# Designing a minibinder for a GCN5-related acetyltransferase

A tryptophan presents its broad indole ring from a helix of our target, a GCN5-related N-acetyltransferase from Oceanithermus. Beside it lies a nonpolar patch edged with arginines, and nearby a methionine-bearing loop runs into the start of another helix.

Target sequence: MLRIRPATPDDAAVLARFRVQLFREMGRLEGDEAEFAHASENYFAWALSTEREVAWIAEDMGEAVAVLAMTLEPMPPKPGRPRLVEAFMHNVYVLPDRRMRGLAGRLTRTALDYAKAEGIRRVRLFTSDDARWMYERLGFRPHGRYLEFKP

Starting binder sequence: MKELTEKQKKALTKAVKQLGDNIIKMSGGSKEAKEDKKKLIEFAKEGDPEAIEEIEKILEKYYGEEWEDILMDLM

The two are predicted to dock like this:
């Protein structure tokens, strides 16, 4: 039976394992893999326990098969918004042998529903050009006024 | 919706090939499923809004209302 549930800090190891698989699949897993895995687990344990992250786990018969995380970013208030939070969606990964079940889409919709319910001002993500049009169909739009500086 | 870029068409073509293979398996190799896979590939290469609408019709036939979420798993 397939279920989607909120993650707790006890899920840090699961989120970290899937993050390692995501980076391996992207061809970006360089250096000490064990160090990256441990750092990722420590991050998720800390971030979930301090509510800096929210995340969801898709389970099939009790086995984790897909994940999605969102970093929550408190922002300076604006007029009419004395508590302003934005979110960055990341760590979206479905195990290769569990694809074609719509898990990425369902996890994304779950996270967006959470954002609406919590009054989150906006949800951002990075996407490959390949998938951009699919996110646009979900209501994401390019935000061309952001600039970045890499020290 | 605008026409997909060439890179997007290539990614979509790869995805619908996988979905088409699964459709053929689901049907036991039916003639209709094989034809539908061929159509999916052709429409993905076209990539204009009308072609995407046709892909939607085909995928909805086999996967129902969840077709878009299912395609997203492969994108």

Every structure and outcome here is computed, and none rests on a binding measurement.

The binder has 75 residues, so all higher residue numbers belong to the target. Initially, its Met1, Leu4, Gln8, Leu12 and Ile52 gather around target Trp133, while Leu19 and Asn22 meet Met100. Its fourth helix lies across Met134, and its Asp73 hydrogen-bonds to the target backbone from Met100 through Ala104. Each candidate is made by editing the incumbent, the best design so far.

## The fourth helix and its surroundings

What happens with alanine 33 to glycine and glutamate 68 to phenylalanine? The modelled interface improves, and this candidate becomes the incumbent. Glu68 forms a salt bridge with target Arg137, whereas Phe68 rests against Met134, Arg137 and Leu138. Covering this nonpolar patch plausibly outweighs the lost charge pair. Position 33 has no lasting target contact, although its contribution cannot be separated.

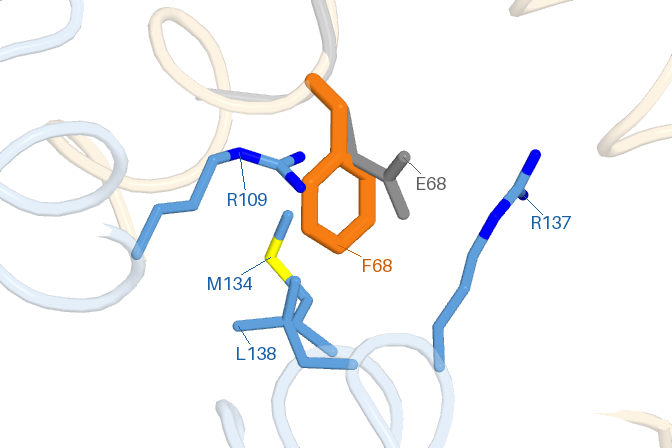
Glutamate 68 to phenylalanine, with the old side chain gray, the new one orange, and target Arg109, Met134, Arg137 and Leu138 blue. Each close-up shows one of several predicted models, with close polar atoms joined by dashes; the description keeps to bonds found in a majority of the models.

How do leucine 12 to isoleucine and phenylalanine 68 to asparagine fare? Predicted affinity falls sharply. Ile12 still touches Trp133. Asn68 gains a hydrogen bond to the Met134 backbone but loses Leu138, and binder Leu4 leaves Trp133. A small amide probably covers the patch less well than a ring.

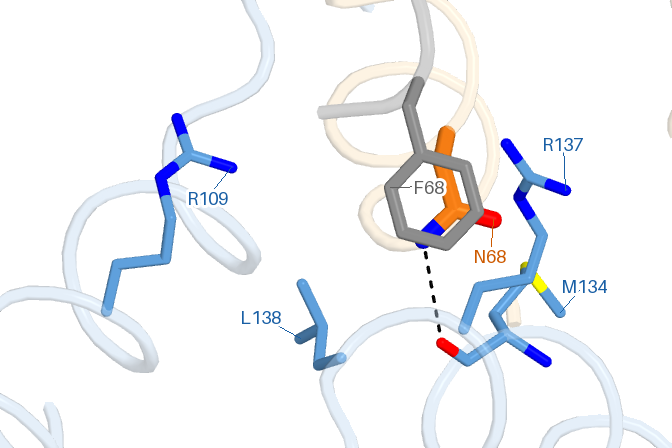
Phenylalanine 68 to asparagine beside target Met134, Arg137 and Leu138.

What follows from alanine 11 to isoleucine, leucine 71 to serine and aspartate 73 to glutamate? The set is predicted to be strongly deleterious. No reliable binding arrangement emerges, leaving only the old contacts to reason from. Ala11 sits against Asp130, Leu71 covers Trp133 and Met134, and Asp73 lies where backbone NH groups at a helix's start can welcome a carboxylate. Crowding, lost nonpolar contact or an overlong acid could each be responsible.

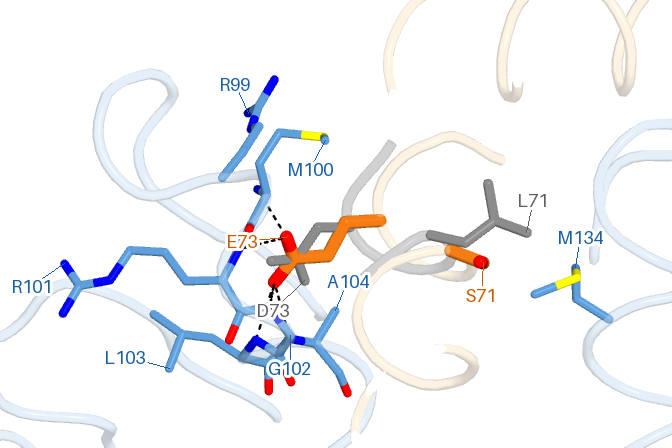
Aspartate 73 to glutamate and leucine 71 to serine, with target Arg99 through Ala104 and Met134.

What about lysine 7 to leucine, leucine 19 to phenylalanine and aspartate 69 to glutamate? This is a far poorer predicted binder, and its placement on the target is uncertain. In the incumbent, Lys7 grazes Asp129 and Asp130, Leu19 meets Met100, and Asp69 pairs with Arg109. Without trustworthy new contacts, the cause stays open.

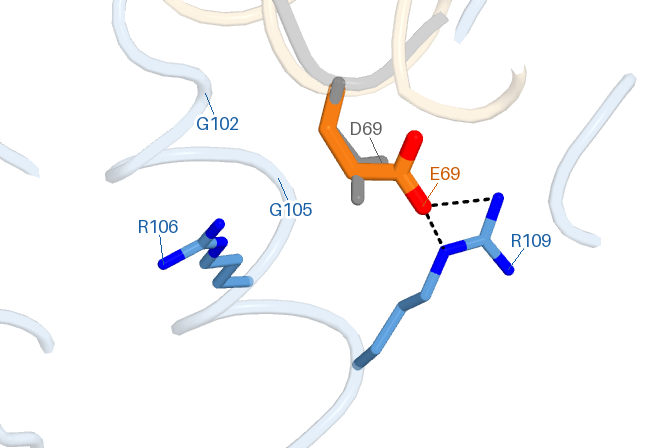
Aspartate 69 to glutamate near target Gly102, Gly105, Arg106 and Arg109.

Where do glutamate 60 to lysine, aspartate 69 to tyrosine and methionine 75 to phenylalanine lead? Predicted affinity rises, and all three edits enter the incumbent. Tyr69 gives up the Arg109 salt bridge, stays over Gly102 and Gly105, and adds Arg106. Glycines leave the helix backbone exposed, which may suit a flat ring. Phe75 reaches Asp130 and Ala131 as well as Met134, the methionine's only partner in the previous incumbent. Binder Ile52 and Phe68 also pick up Trp133, while position 60 stays off the interface.

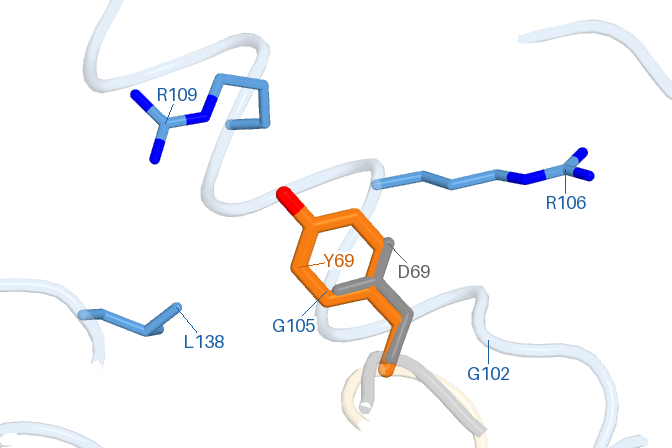
Aspartate 69 to tyrosine near target Gly102, Gly105, Arg106 and Arg109.

## Around Trp133 and Met134

How does the design respond to leucine 12 to phenylalanine, leucine 71 to phenylalanine and leucine 74 to isoleucine? The modelled interface deteriorates greatly. Each position keeps its partners: Trp133 for 12, Trp133 and Met134 for 71, and Met100 for 74. However, binder Gln8 and Ile52 both lose Trp133, suggesting that the larger rings displace their neighbours around the indole.

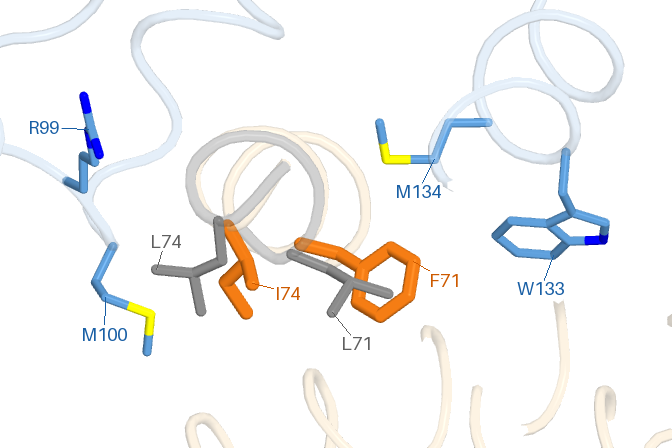
Leucine 71 to phenylalanine and leucine 74 to isoleucine, with target Met100, Trp133 and Met134.

What comes of lysine 7 to tyrosine, glutamine 8 to methionine and phenylalanine 68 to methionine? They are predicted to weaken binding greatly. Tyr7 gains a hydrogen bond to Arg132, and Met68 keeps the ring's partners. Met8, though, lacks glutamine's hydrogen bond to the Asp129 backbone, and binder Met1, Leu12 and Ile52 leave Trp133. The gains apparently cannot offset those losses.

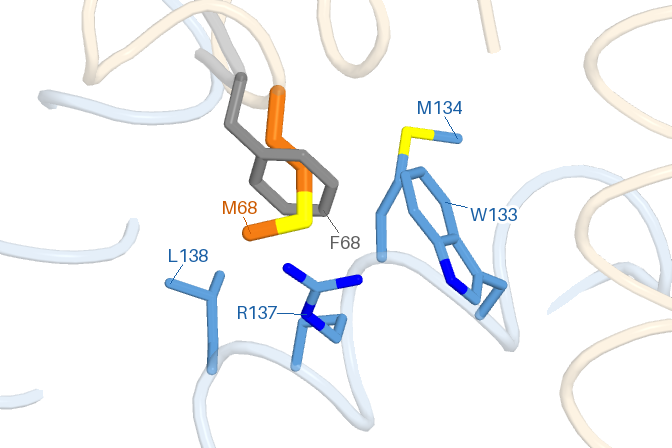
Phenylalanine 68 to methionine among target Trp133, Met134, Arg137 and Leu138.

What is the effect of leucine 19 to asparagine with phenylalanine 75 to asparagine? Predicted affinity drops steeply, and the complex cannot be modelled with confidence. Leu19 and Phe75 lie against target Met100 and Met134 respectively, and small polar amides are probably poor partners for these greasy side chains.

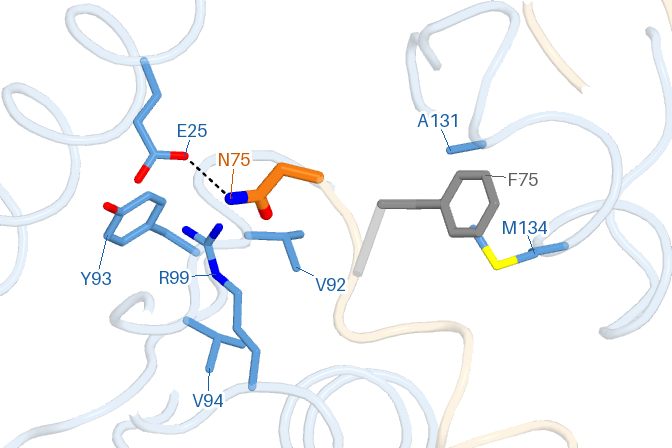
Phenylalanine 75 to asparagine near target Val94, Arg99, Ala131 and Met134.

How do phenylalanine 68 to histidine and leucine 71 to isoleucine compare with the incumbent? They make a much poorer predicted binder. His68 retains only Leu138, Ile71 retains only Met134, and binder Gln8 loses its packing against Asp130 and Trp133. A smaller, more polar ring and a side chain branched nearer the backbone seem to fill this space incompletely.

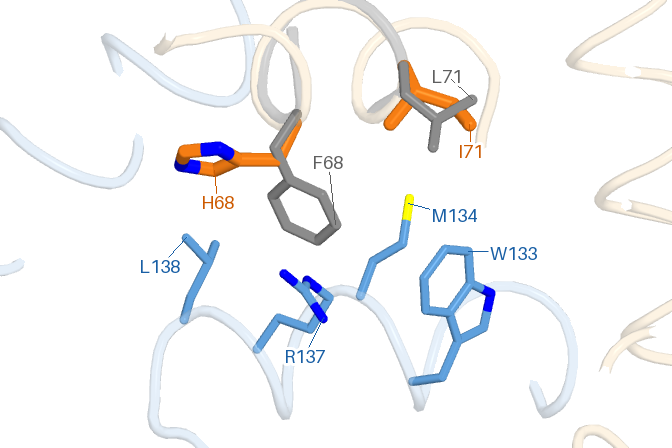
Phenylalanine 68 to histidine and leucine 71 to isoleucine, with target Trp133, Met134, Arg137 and Leu138.

## The helix face at Gly102 and Gly105

What results from lysine 39 to glutamate, tyrosine 69 to aspartate and phenylalanine 75 to methionine? The combination is predicted to be deleterious. Asp69 recovers the Arg109 salt bridge but loses Arg106, Met75 touches only Met134, and binder Phe68 leaves Trp133. Position 39 has no lasting contact, so the two rings together likely offer more than the charge pair.

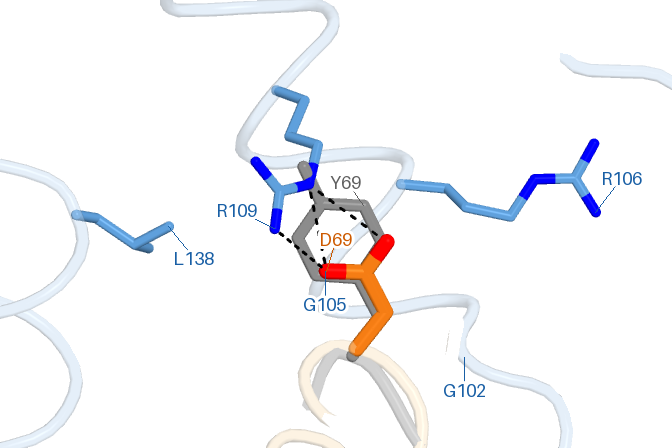
Tyrosine 69 to aspartate beside target Gly102, Gly105, Arg106 and Arg109.

And if tyrosine 69 to aspartate comes with glutamate 66 to aspartate and methionine 72 to leucine? The edits are predicted to be roughly neutral, and the incumbent stays. Asp66 loses the salt bridge to Arg106 as Asp69 gains one to Arg109. Leu72 keeps Met134 and Tyr135 while trading Leu138 for Ala104. Tyr69 is therefore replaceable in this setting, which hints that losing Phe75 matters in the preceding candidate, unless the other edits compensate here.

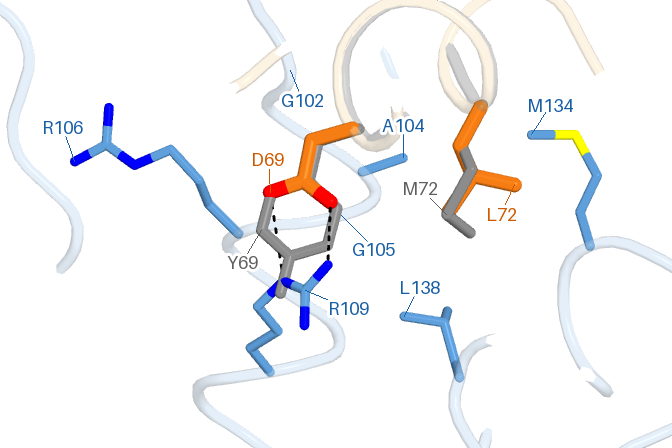
Tyrosine 69 to aspartate and methionine 72 to leucine, with target Ala104, Gly105, Arg109, Met134 and Leu138.

What do phenylalanine 68 to methionine, tyrosine 69 to tryptophan and leucine 74 to alanine produce? The modelled interface deteriorates severely. Met68 loses Trp133, and Trp69 shifts from Gly102 and Arg106 toward Thr108 and Leu138. Ala74 still meets Met100 but has less surface to offer, and binder Asn22 loses that contact. Several patches may loosen at once.

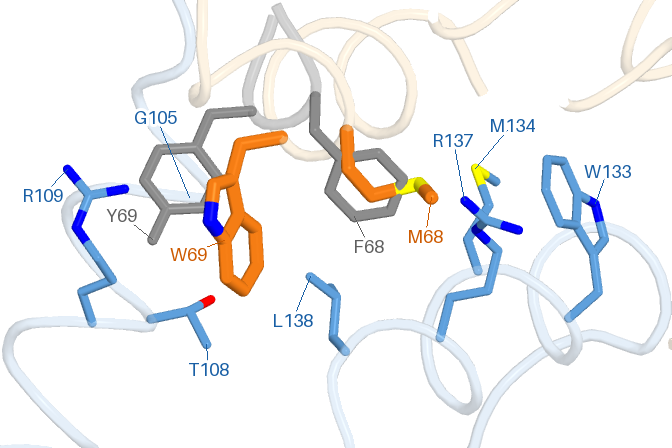
Tyrosine 69 to tryptophan and phenylalanine 68 to methionine, with target Gly105, Thr108, Trp133 and Leu138.

## The first and fourth helices together

What happens with leucine 4 to tyrosine, glutamine 8 to tyrosine and asparagine 22 to phenylalanine? Binding is predicted to weaken substantially. Tyr4 moves from Trp133 to Asp129 and Arg132, and binder Met1 also leaves the indole. Tyr8 keeps Trp133 but loses Asp130 and the hydrogen bond to the Asp129 backbone, while Phe22 stays on Met100. The tyrosines may be too bulky for this cluster.

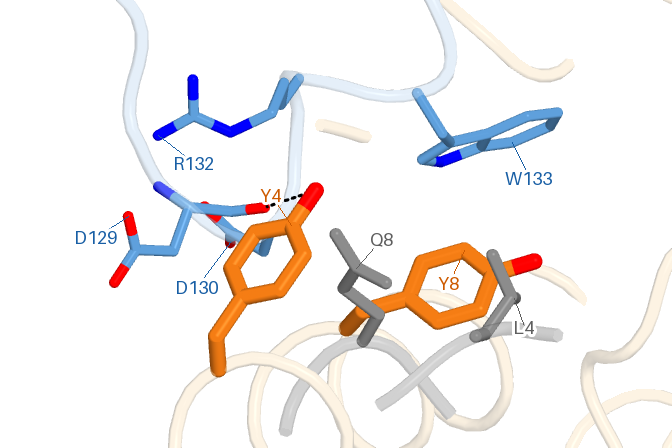
Glutamine 8 to tyrosine and leucine 4 to tyrosine, with target Asp129, Asp130, Arg132 and Trp133.

How do asparagine 22 to arginine, phenylalanine 68 to glutamate and tyrosine 69 to aspartate perform? The candidate is a poorer predicted binder. Arg22 adds a hydrogen bond to the Met100 backbone, and the acids restore salt bridges to Arg137 and Arg109. Yet Glu68 gives up Trp133, Met134 and Leu138. Charge pairs must compete with water, which may explain why they do not repay the lost nonpolar contact.

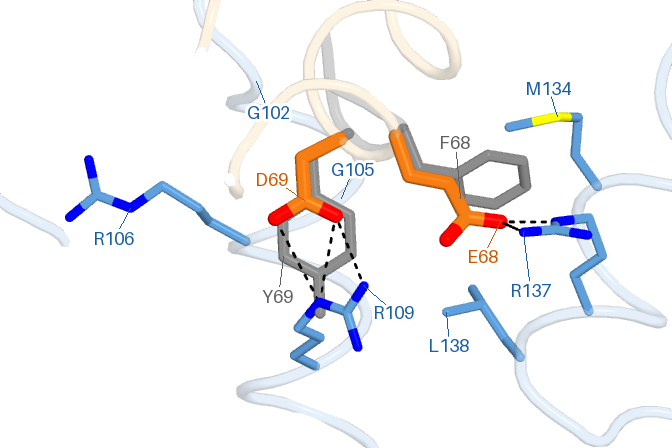
Tyrosine 69 to aspartate and phenylalanine 68 to glutamate, with target Arg109, Met134, Arg137 and Leu138.

What about leucine 4 to phenylalanine, glutamate 66 to aspartate and tyrosine 69 to leucine? Predicted affinity falls a long way. Phe4 holds Trp133, but binder Gln8 and Leu12 lose it. Asp66 and Leu69 both leave Arg106, although Leu69 reaches Arg109. Since Asp66 also appears in the neutral candidate, suspicion falls more on the other two edits.

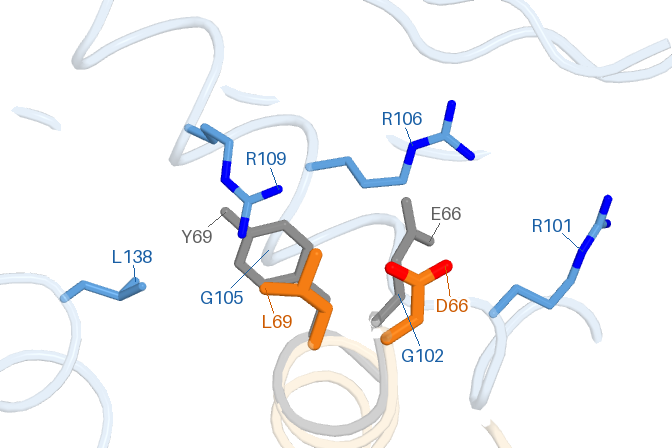
Tyrosine 69 to leucine and glutamate 66 to aspartate, with target Gly102, Gly105, Arg106 and Arg109.

Where do leucine 12 to valine, glutamine 18 to histidine and glutamate 66 to isoleucine lead? Together they are predicted to be highly deleterious. Val12 still touches Trp133 and His18 meets Met100 more fully, but Ile66 cannot form the Arg106 salt bridge and binder Ile52 loses Trp133. These shifts hardly explain so large a loss, though valine's short reach and weak preference for helices may contribute.

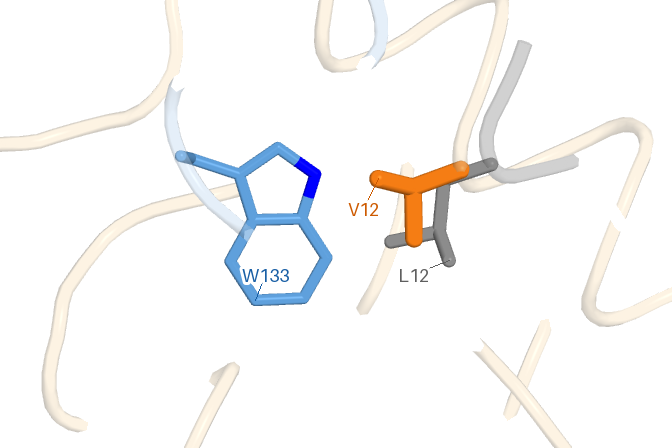
Leucine 12 to valine beside target Trp133.

What follows from leucine 19 to phenylalanine and phenylalanine 68 to leucine? The result is a far poorer predicted binder. Phe19 keeps Met100, Leu68 loses Arg137, and binder Gln8 no longer rests against Asp130 or Trp133. Both candidates carrying Phe19 fare badly, so excess bulk there is as plausible a cause as the missing ring at 68.

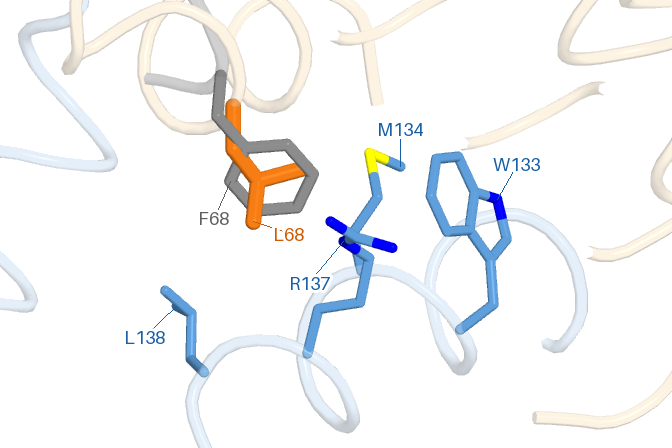
Phenylalanine 68 to leucine among target Trp133, Met134, Arg137 and Leu138.

How does the design take phenylalanine 68 to aspartate, tyrosine 69 to methionine and leucine 71 to tyrosine? Its modelled interface deteriorates sharply. Asp68 touches only Met134, placing a charge beside nonpolar surface. Met69 trades Arg106 for Arg109, and Tyr71 keeps leucine's partners. Binder Leu4 loses Trp133 and Gln8 its hydrogen bond to Asp129, perhaps because the tyrosine crowds the first helix.

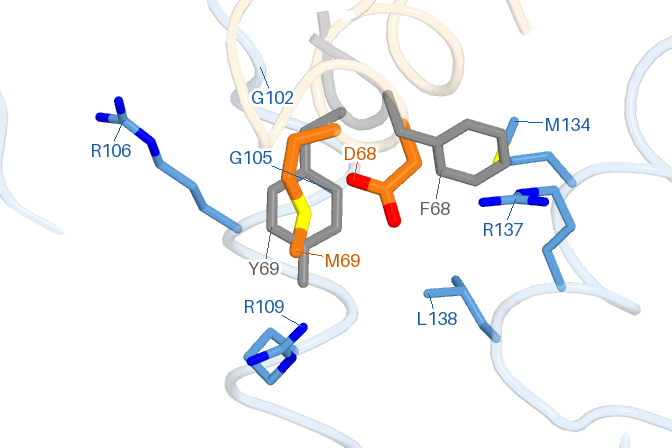
Tyrosine 69 to methionine and phenylalanine 68 to aspartate, with target Gly105, Arg109, Met134 and Arg137.

What comes of lysine 7 to arginine, isoleucine 23 to alanine and aspartate 48 to serine? They are predicted to strengthen binding, and all three are kept. Lys7 only brushes Asp130, whereas Arg7 forms a salt bridge with it, plausibly helped by its longer reach and forked guanidinium group. Positions 23 and 48 make no lasting target contact, but could act through the binder's fold.

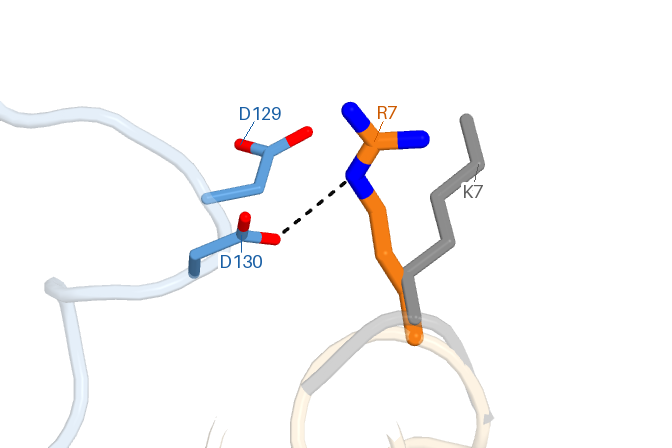
Lysine 7 to arginine beside target Asp129 and Asp130.

## The whole interface

This last incumbent is the best design overall, a far better predicted binder than the start, with a confidently modelled interface. It carries Arg7, Phe68, Tyr69 and Phe75 at the interface, and Ala23, Gly33, Ser48 and Lys60 away from it. In this model, Tyr69 also hydrogen-bonds to target Arg109.

Final binder sequence: MKELTERQKKALTKAVKQLGDNAIKMSGGSKEGKEDKKKLIEFAKEGSPEAIEEIEKILKKYYGEEWFYILMDLF

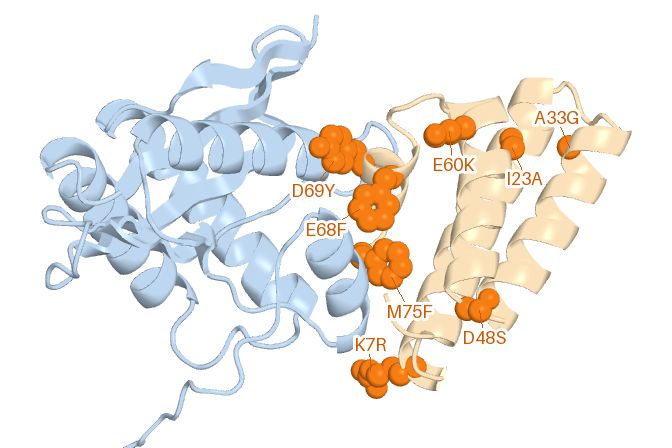
The final complex, with the target pale blue, the binder pale orange, and side chains that differ from the start as orange spheres.

Because edits come in groups, preferences at single positions remain inferences. The predictions favor a largely nonpolar fourth helix and tail: phenylalanine at 68 over target Trp133, Met134, Arg137 and Leu138, leucine at 71, and phenylalanine at 75 beside Ala131 and Met134. Tyrosine at 69 suits the glycine face, although aspartate is tolerated alongside Asp66 and Leu72. Binder Asp73 supplies a short acid for the backbone from Met100 through Ala104.

On the binder's first helix and the loop before it, the predictions favor arginine at 7 facing Asp130, glutamine at 8 bonded to the Asp129 backbone, and leucines at 4 and 12 around Trp133. Leucines at 19 and 74 cover Met100. The models disfavor extra bulk at 4, 8, 12, 19 and 71, small polar residues on the nonpolar patches, and salt bridges bought at the cost of Phe68 or Phe75.